Variants of a minibinder against an Actinomycetota SRPBCC family protein

Target sequence: MEIRSTLDSSCSAEVMRSWVNDLGLYPQWLSIVPRAEVVAAEGDDRAWAVELRAKVGPLARSKKLRMERVADTPDHVRFERRETDARDHSSWVLDAEIEPVDSGCRLTMILRYGGAFGGGLVERLLRDEIETSKQKLRTLVESTSPTP

Starting binder sequence: NRVPLVLRVPNRFFPRVMKLIQELLGGNPNVRVEAEPAPGGYHRVTITVMDRDDAEDMRELHEQFIAKLEAQ

Co-folded model of the target and the binder:
């Protein structure tokens, strides 16, 4: 499963990066992540205990993931699921690509999931939640931008 | 890398449970679903996934769904 979403904003690329390179800020705008708390990571990489929540009609499921930030550059942020137990786990990868443009920046978010629920109803619901949530992200990042 | 989940689905709920399985897992080439009638008025449904997290998630969703069907 791959969900791709693009957002144009008047905020600078650096402001956008500051919002998307810290999973701890995602609960303020991304409805499928109600919680993300920093945990100790091996080495210098930062990791978060992330709660994912999905609602499928009357059914609800929450799942906890350990996500590590594995890239953080001016134009690219990546988080990958990296658990510390000995079990095999379905992959989760989140990429944020940030491009400066004349009127601010363009953010492209790419969520990849390698588990059993891809390609079905859960994917459609996640896509809808991400589309709604990105408007909230725009409001937040533009409220913190310097305005002439 | 192959984790079976075996569900005992009462016959009265079998069509609705198979519809849920199709909605949640359908179209994923890494998932196999097999169903067979079994003695005692149920179907044995075997869902094979790639990891235990997905098997646990599907089992819990199935249990919630059955509980809601029984409450109706």
């Amino acid at each position: 499963m791959e969900i791709r979403s693009t957002l144009d904003s008047s905020c600078s690329a650096e402001v956008m990066r500051s919002w998307v390179n810290d999973l701890g800020l995602y609960p303020q705008w991304l409805s499928i992540v109600p919680r993300a708390e920093v945990v100790a990571a091996e080495g210098d990489d930062r990791a978060w205990a992330v709660e994912l929540r999905a609602k499928v009609g009357p059914l609800a499921r929450s799942k906890k993931l350990r996500m590590e930030r594995v890239a953080d550059t001016p134009d690219h942020v990546r988080f990958e699921r990296r658990e510390t137990d000995a079990r095999d786990h379905s992959s989760w990868v989140l990429d944020a690509e940030i491009e400066p443009v004349d009127s601010g920046c363009r953010l492209t978010m790419i969520l990849r999931y390698g588990g059993a629920f891809g390609g079905g109803l859960v994917e459609r619901l996640l896509r809808d939640e991400i589309e709604t949530s990105k408007q909230k992200l725009r409001t937040l990042v533009e409220s913190t931008s310097p305005t002439p | 890398n192959r984790v079976p989940l075996v569900l005992r689905v009462p016959n009265r709920f079998f069509p609705r449970v198979m519809k849920l399985i199709q909605e949640l897992l359908g179209g994923n080439p890494n998932v196999r679903v097999e169903a067979e009638p079994a003695p005692g008025g149920y179907h044995r449904v075997t869902i094979t996934v790639m990891d235990r997290d997905d098997a646990e998630d599907m089992r819990e969703l199935h249990e919630q769904f059955i509980a809601k069907l029984e409450a109706q």

All structures and binding changes below were computed, not measured, and reflect how a predictive model assessed each variant's interface.

1. The binder mutant Leu24Ser/Asp53Tyr was predicted to be severely damaging relative to the starting design, which remained the incumbent. Leu24, in the binder's first helix, had rested against target Phe117, while Asp53, in its second, had formed a salt bridge with target Arg81 and a hydrogen bond with target His89. The mutant could not be placed reliably. Loss of nonpolar surface, loss of charge or both may have been responsible.

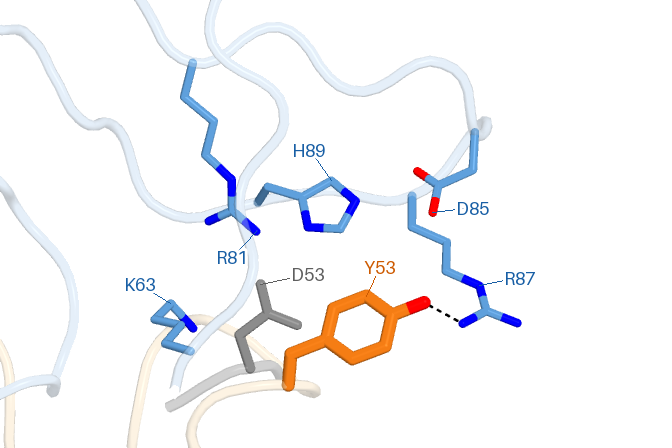
Asp53Tyr near target Lys63, Arg81 and His89, with the old side chain gray, the new one orange and target residues blue. Dashes in these pictures mark polar contacts in a single prediction; the discussion ignores those that don't recur across predictions.

2. Arg52Gln/Glu60His was predicted to be tolerated, but offered no gain and was not retained. In the binder's second helix, Gln52 lay against target Arg87, which the arginine had only grazed, and His60 met target Arg61 without the former salt bridge. Binder Asn1 gained a hydrogen bond to target Asp88. The bridge from position 60 thus appeared dispensable, at least alongside these new contacts.

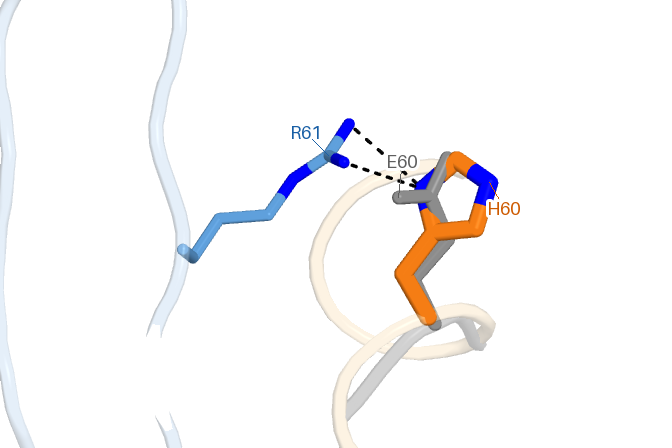
Glu60His beside target Arg61.

3. With Leu25Ala/Asp57Pro, the modelled interface deteriorated sharply, and no dependable binding geometry emerged. Binder Leu25 had contacted target Ala116 and Phe117, and binder Asp57 had paired with target Arg61 and Lys63. Proline removed that charge and probably distorted the second helix, while alanine offered less nonpolar surface from the first. Their effects could not be separated.

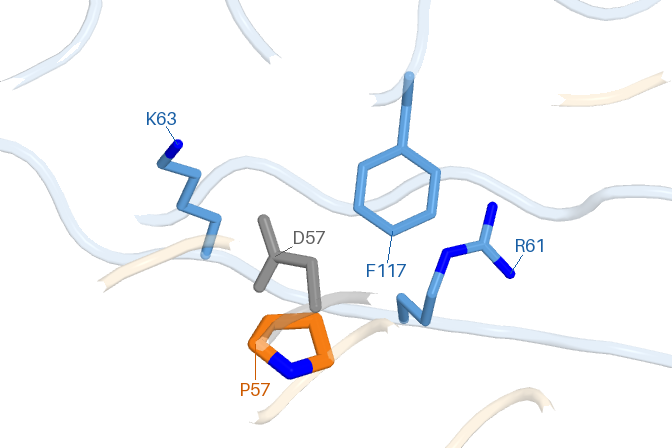
Asp57Pro with target Arg61, Lys63 and Phe117.

4. Asp54Tyr was expected to hurt binding greatly. From the binder's second helix, the aspartate had hydrogen-bonded to target Ser90, Tyr113 and the backbone of Ala116, fitting closely against the target loop from Gly115 to Phe117. The mutant's position on the target was uncertain. A bulky aromatic ring presumably could neither fit this space nor accept hydrogen bonds as the small carboxylate had.

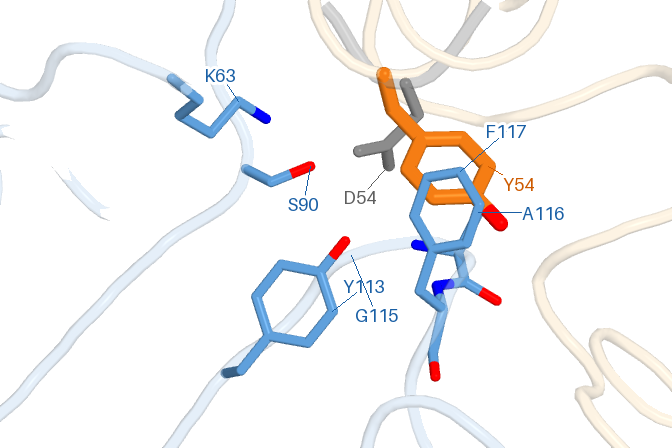
Asp54Tyr laid onto the earlier design's pose, among target Ser90, Tyr113, Ala116 and Phe117.

5. Val31Leu/Asp57Gln was predicted to be damaging. Binder loop residue 31 still touched target Ala116, but Gln57 merely lay against target Lys63 and Phe117, without the salt bridges to target Arg61 and Lys63. Binder Asn28 also lost its hydrogen bond to the target Ala116 backbone. New interactions from binder Leu24 and Asp54 did not compensate. Neutralizing an acid beside basic residues was a plausible cause, although the larger leucine may have contributed.

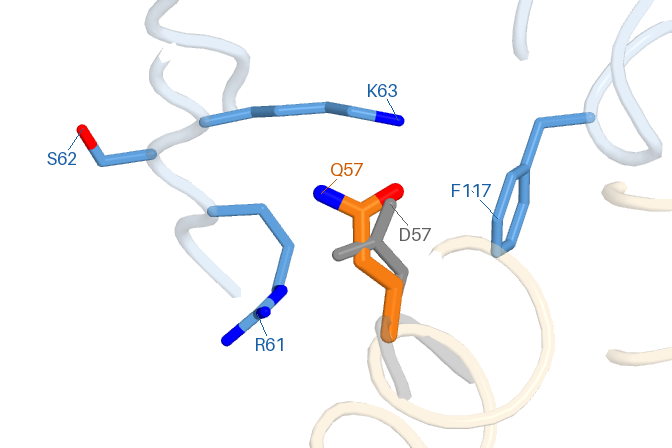
Asp57Gln facing target Arg61, Lys63 and Phe117.

6. Val49Phe/Phe65Tyr was predicted to be advantageous and became the incumbent. Phe49, on the binder's third strand, kept the valine's contact with target Ala116. Tyr65, in the second helix, reached target Pro58 as well as Leu59, and neighbouring binder Gln64 gained a hydrogen bond to target Arg61. Some packing by binder Leu20, Leu24 and Asn28 was lost. The larger side chains may have covered the target's nonpolar patches better, but neither was tested alone.

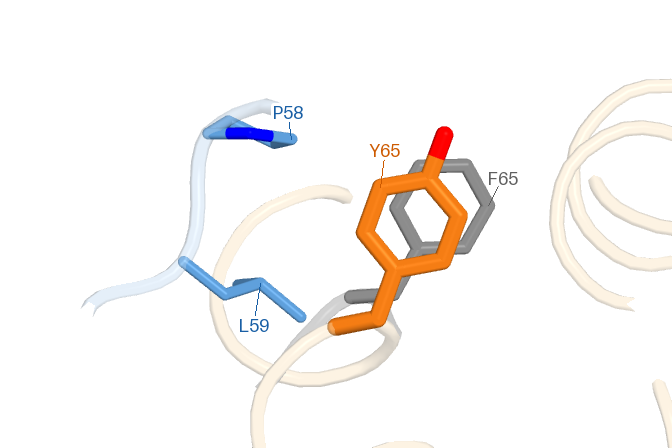
Phe65Tyr alongside target Pro58 and Leu59.

7. Against the new incumbent, Leu24Trp/Asp54Met was predicted to be highly damaging, and yielded no trustworthy arrangement of the complex. Binder Leu24 had lightly brushed target residues including Val56, Phe117 and Val122, where tryptophan may have been too large. Methionine could not reproduce the hydrogen bonds from binder Asp54 to target Ser90 and Ala116, consistent with the sensitivity seen in mutant 4.

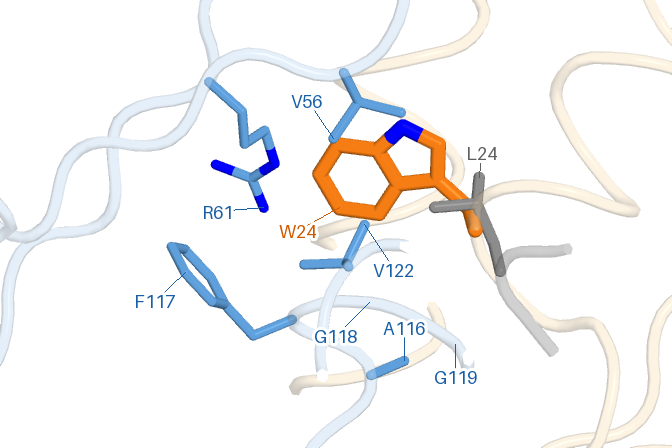
Leu24Trp amid target Val56, Phe117, Gly119 and Val122.

8. The modelled interface deteriorated with Leu25Tyr/Leu61Glu. Binder Tyr25 gave up the leucine's contact with target Phe117 and hydrogen-bonded to target Arg61. Binder Glu61 formed a salt bridge with that same arginine while staying against target Leu59. Meanwhile, binder Asn28 and Asp54 lost hydrogen bonds to target Ala116 and Ser90, respectively. The added polar interactions seemed a poor exchange for leucines beside hydrophobic target residues.

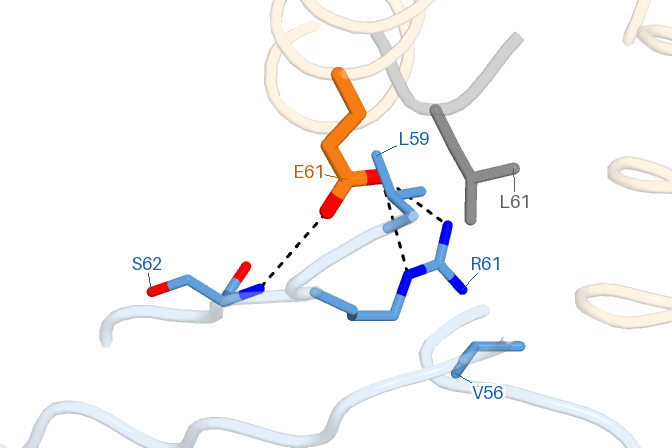
Leu61Glu near target Val56, Leu59 and Arg61.

9. Met58Trp/Glu60Asp, both in the binder's second helix, was expected to hurt. Trp58 contacted target Phe117 as methionine had, whereas the shorter Asp60 scarcely reached target Arg61 and lost the salt bridge. Binder Lys68 also left target Pro58. Because mutant 2 had tolerated losing that bridge, the bulk of tryptophan was the likelier cause, though this was not isolated.

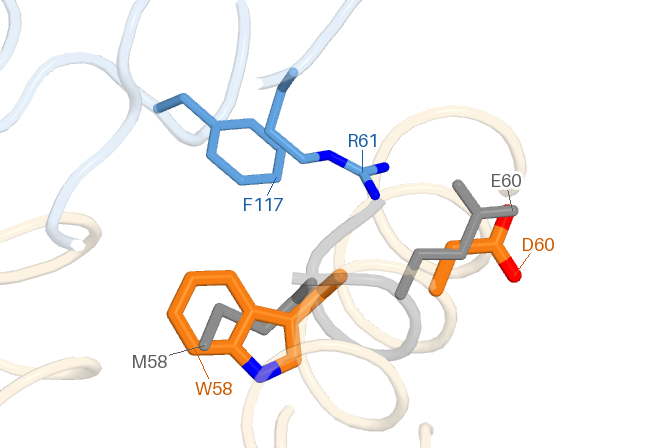
Met58Trp/Glu60Asp with target Arg61 and Phe117.

10. The single replacement Gln64Met was predicted to be damaging. Methionine preserved the contact between the binder's second helix and target Leu59, but lost glutamine's hydrogen bonds to target Arg61 and the backbone of target Ala60. Contacts gained elsewhere, including one from binder Leu24 to target Phe117, did not offset this. The target strand apparently favored an amide able to pair with its backbone over a nonpolar group of similar size.

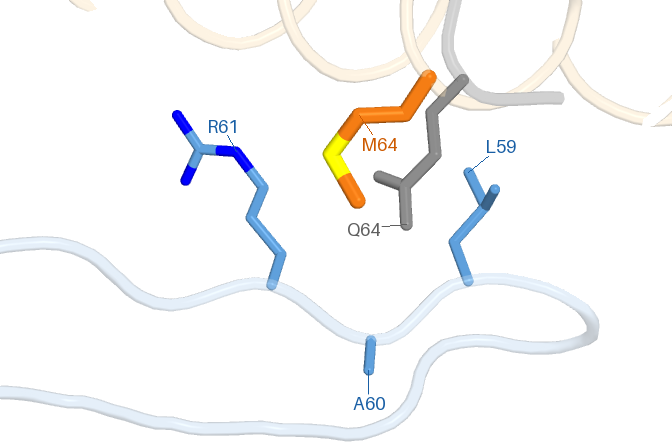
Gln64Met beside target Leu59, Ala60 and Arg61.

11. Asn28Ala/Met58Trp was expected to hurt binding. In the binder loop, Ala28 touched target Ala116 but lacked asparagine's hydrogen bond to its backbone. Trp58 again sat against target Phe117, and binder Lys68 again parted from target Pro58. This recurrence suggested that tryptophan shifted the second helix, although the missing loop hydrogen bond could also have mattered.

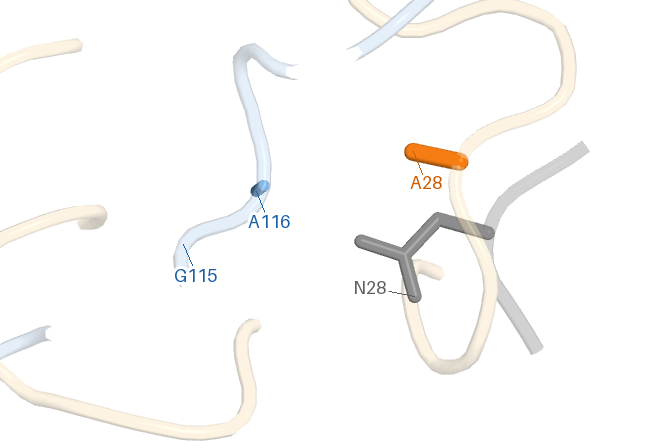
Asn28Ala next to target Gly115 and Ala116.

12. With Leu20His/Glu23Gln in the binder's first helix, the modelled interface deteriorated. Glu23 had lain against target Leu121 and shared a main-chain hydrogen bond with it. Gln23 only skimmed that residue, and His20 lacked even the leucine's marginal contact. Binder Leu61 also lost target Leu59. Since a main-chain bond needs no particular side chain, its loss suggested a displaced helix, for which either replacement could have been responsible.

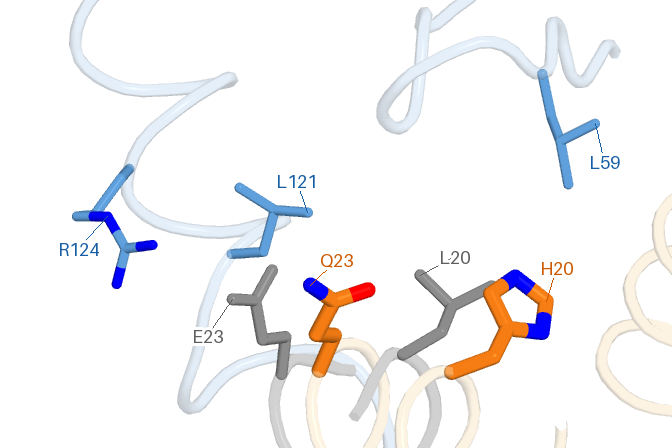
Leu20His/Glu23Gln with target Leu59, Leu121 and Arg124.

13. Gln22Arg/Lys68Ile was predicted to be tolerated, performing about as well as the incumbent without displacing it. Binder position 22 had no persistent target contact in either form. Ile68, late in the second helix, met target Pro58 as lysine had, suggesting that aliphatic surface mattered more there than charge. The hydrogen bond from binder Gln64 to target Arg61 disappeared without net cost, as binder Asp57 gained a salt bridge to that arginine.

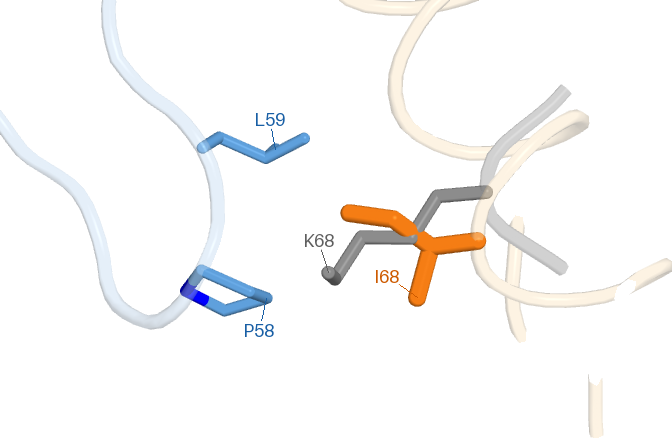
Lys68Ile near target Pro58 and Leu59.

14. Leu24Gln/Val31Ala was predicted to be severely damaging. Binder Gln24 engaged target Val56 and Phe117 more closely than leucine had, even hydrogen-bonding to the Val56 backbone, while Ala31 nearly lost target Ala116. Elsewhere, binder Glu60 and Gln64 lost their polar links to the target strand carrying Ala60 and Arg61. Accommodating an amide in nonpolar surroundings, or shrinking the loop residue, may have pulled the binder out of alignment.

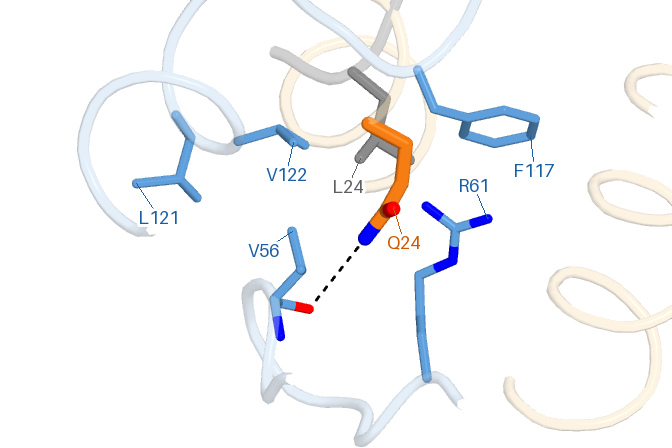
Leu24Gln among target Val56, Arg61, Phe117 and Leu121.

15. The modelled interface deteriorated greatly with Leu20Val/Asp54Ala. Binder Leu20 had been peripheral, and valine made no lasting contact. Binder Ala54 lost the hydrogen bonds to target Ser90 and Ala116 and hardly reached target Phe117. A contribution from Val20 could not be excluded, but small, flexible and aromatic replacements of Asp54 had now all accompanied large losses, pointing to a need for its carboxylate.

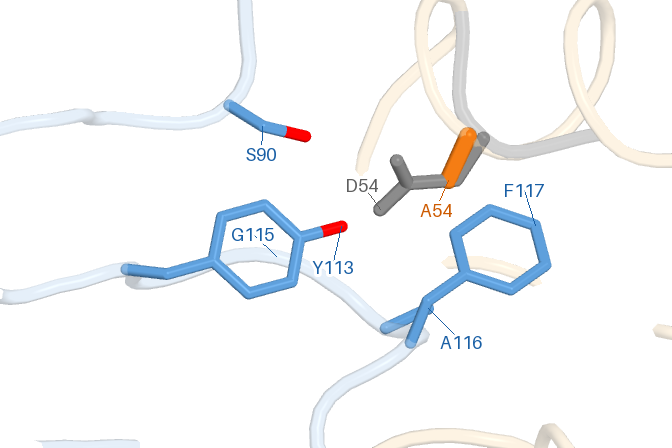
Asp54Ala with target Ser90, Tyr113, Ala116 and Phe117.

16. Glu23Phe/Lys68Ala was expected to hurt. Binder Phe23 spread across target Leu121, Val122 and Leu125, but the main-chain hydrogen bond to Leu121 was gone. Binder Ala68 no longer reached target Pro58, which both lysine and isoleucine had contacted. Either loss could have outweighed the extra hydrophobic contact provided by the ring.

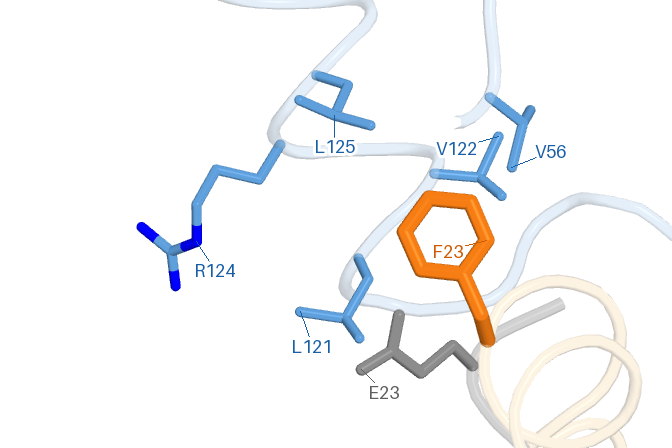
Glu23Phe alongside target Leu121, Val122 and Leu125.

17. Asp51Leu was expected to help and was carried into the incumbent. This binder loop residue exchanged a hydrogen bond to target Ser90 for packing against it. Binder Asp53 gained a hydrogen bond to the Ser90 backbone, while binder Asp54 lost its own bond to that serine. Removing an acid from a cluster of carboxylates may have eased repulsion and let Asp53 settle against the target loop.

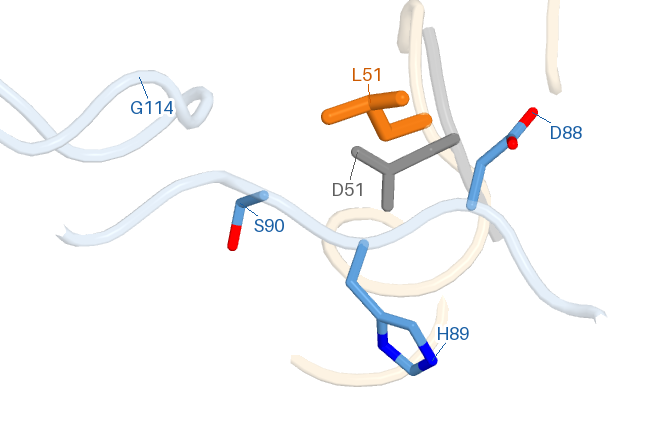
Asp51Leu near target Asp88, His89 and Ser90.

18. With Asn1Gln/Asp53Glu, the modelled interface improved, and both replacements were kept. Binder residue 1 made no stable target contact before or after. Glu53 preserved the salt bridges to target Lys63 and Arg81 and the hydrogen bonds to target His89 and Ser90. Binder Leu24 gained a main-chain hydrogen bond with target Gly119, and binder Asp54 lost contact with target Gly115. The longer acid may have allowed better seating, but the contacts did not clearly explain the gain.

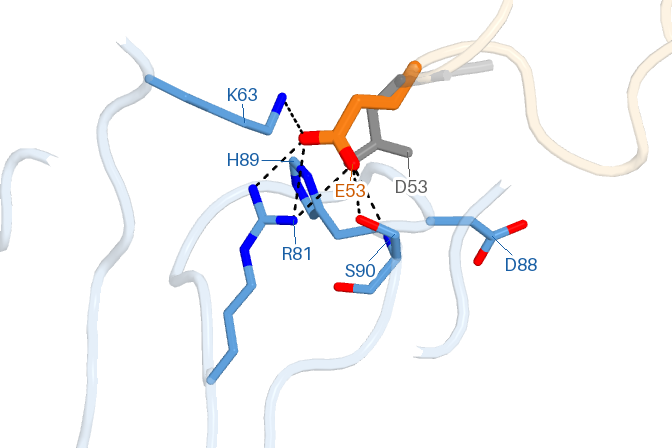
Asp53Glu among target Lys63, Arg81, His89 and Ser90.

The best design overall was mutant 18, carrying Asn1Gln/Val49Phe/Asp51Leu/Asp53Glu/Phe65Tyr. Its interface was modelled with confidence and predicted to be far better than that of the starting design.

Final binder sequence: QRVPLVLRVPNRFFPRVMKLIQELLGGNPNVRVEAEPAPGGYHRVTITFMLREDAEDMRELHEQYIAKLEAQ

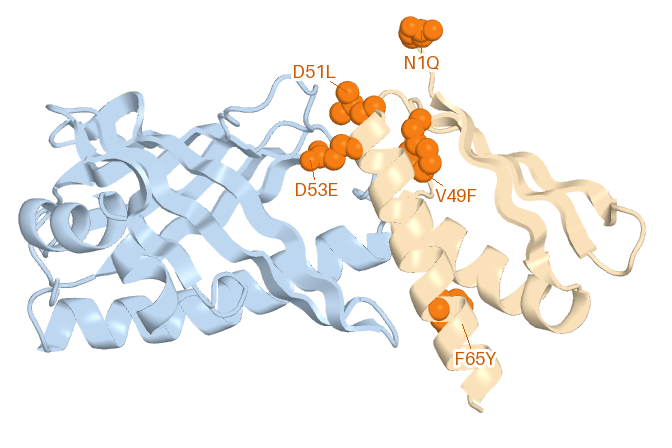
The final complex, with the target pale blue, the binder pale orange and side chains that differ from the start as orange spheres.

The predictions favored a binder that surrounded target Ala116 and Phe117 with nonpolar side chains while hydrogen-bonding to the backbone of that loop. Binder Asp54 was the clearest requirement, with Asn28 also bonding to the loop and Leu25, Val31, Phe49 and Met58 supplying the packing. Beside this patch, acids at binder positions 53 and 57 complemented target Lys63 and Arg81, whereas leucine was preferred to aspartate at binder position 51.

Along target Pro58 to Arg61, the favored binder presented Leu61, a hydrogen-bonding amide at 64, tyrosine at 65 and a side chain with aliphatic reach at 68. In its first helix, Glu23 and Leu24 made main-chain bonds to target Leu121 and Gly119.

The predictions argued most directly against replacing binder Asp54 or making Gln64 nonpolar. On the weaker evidence of paired replacements, they also disfavored polar or very bulky residues at binder position 24, loss of the acid at 23, 53 or 57, polar substitutes for Leu25 and Leu61, tryptophan at 58 and proline within the second helix. Additional local contacts were often no predicted benefit when they came at the expense of existing bonds to the target backbone.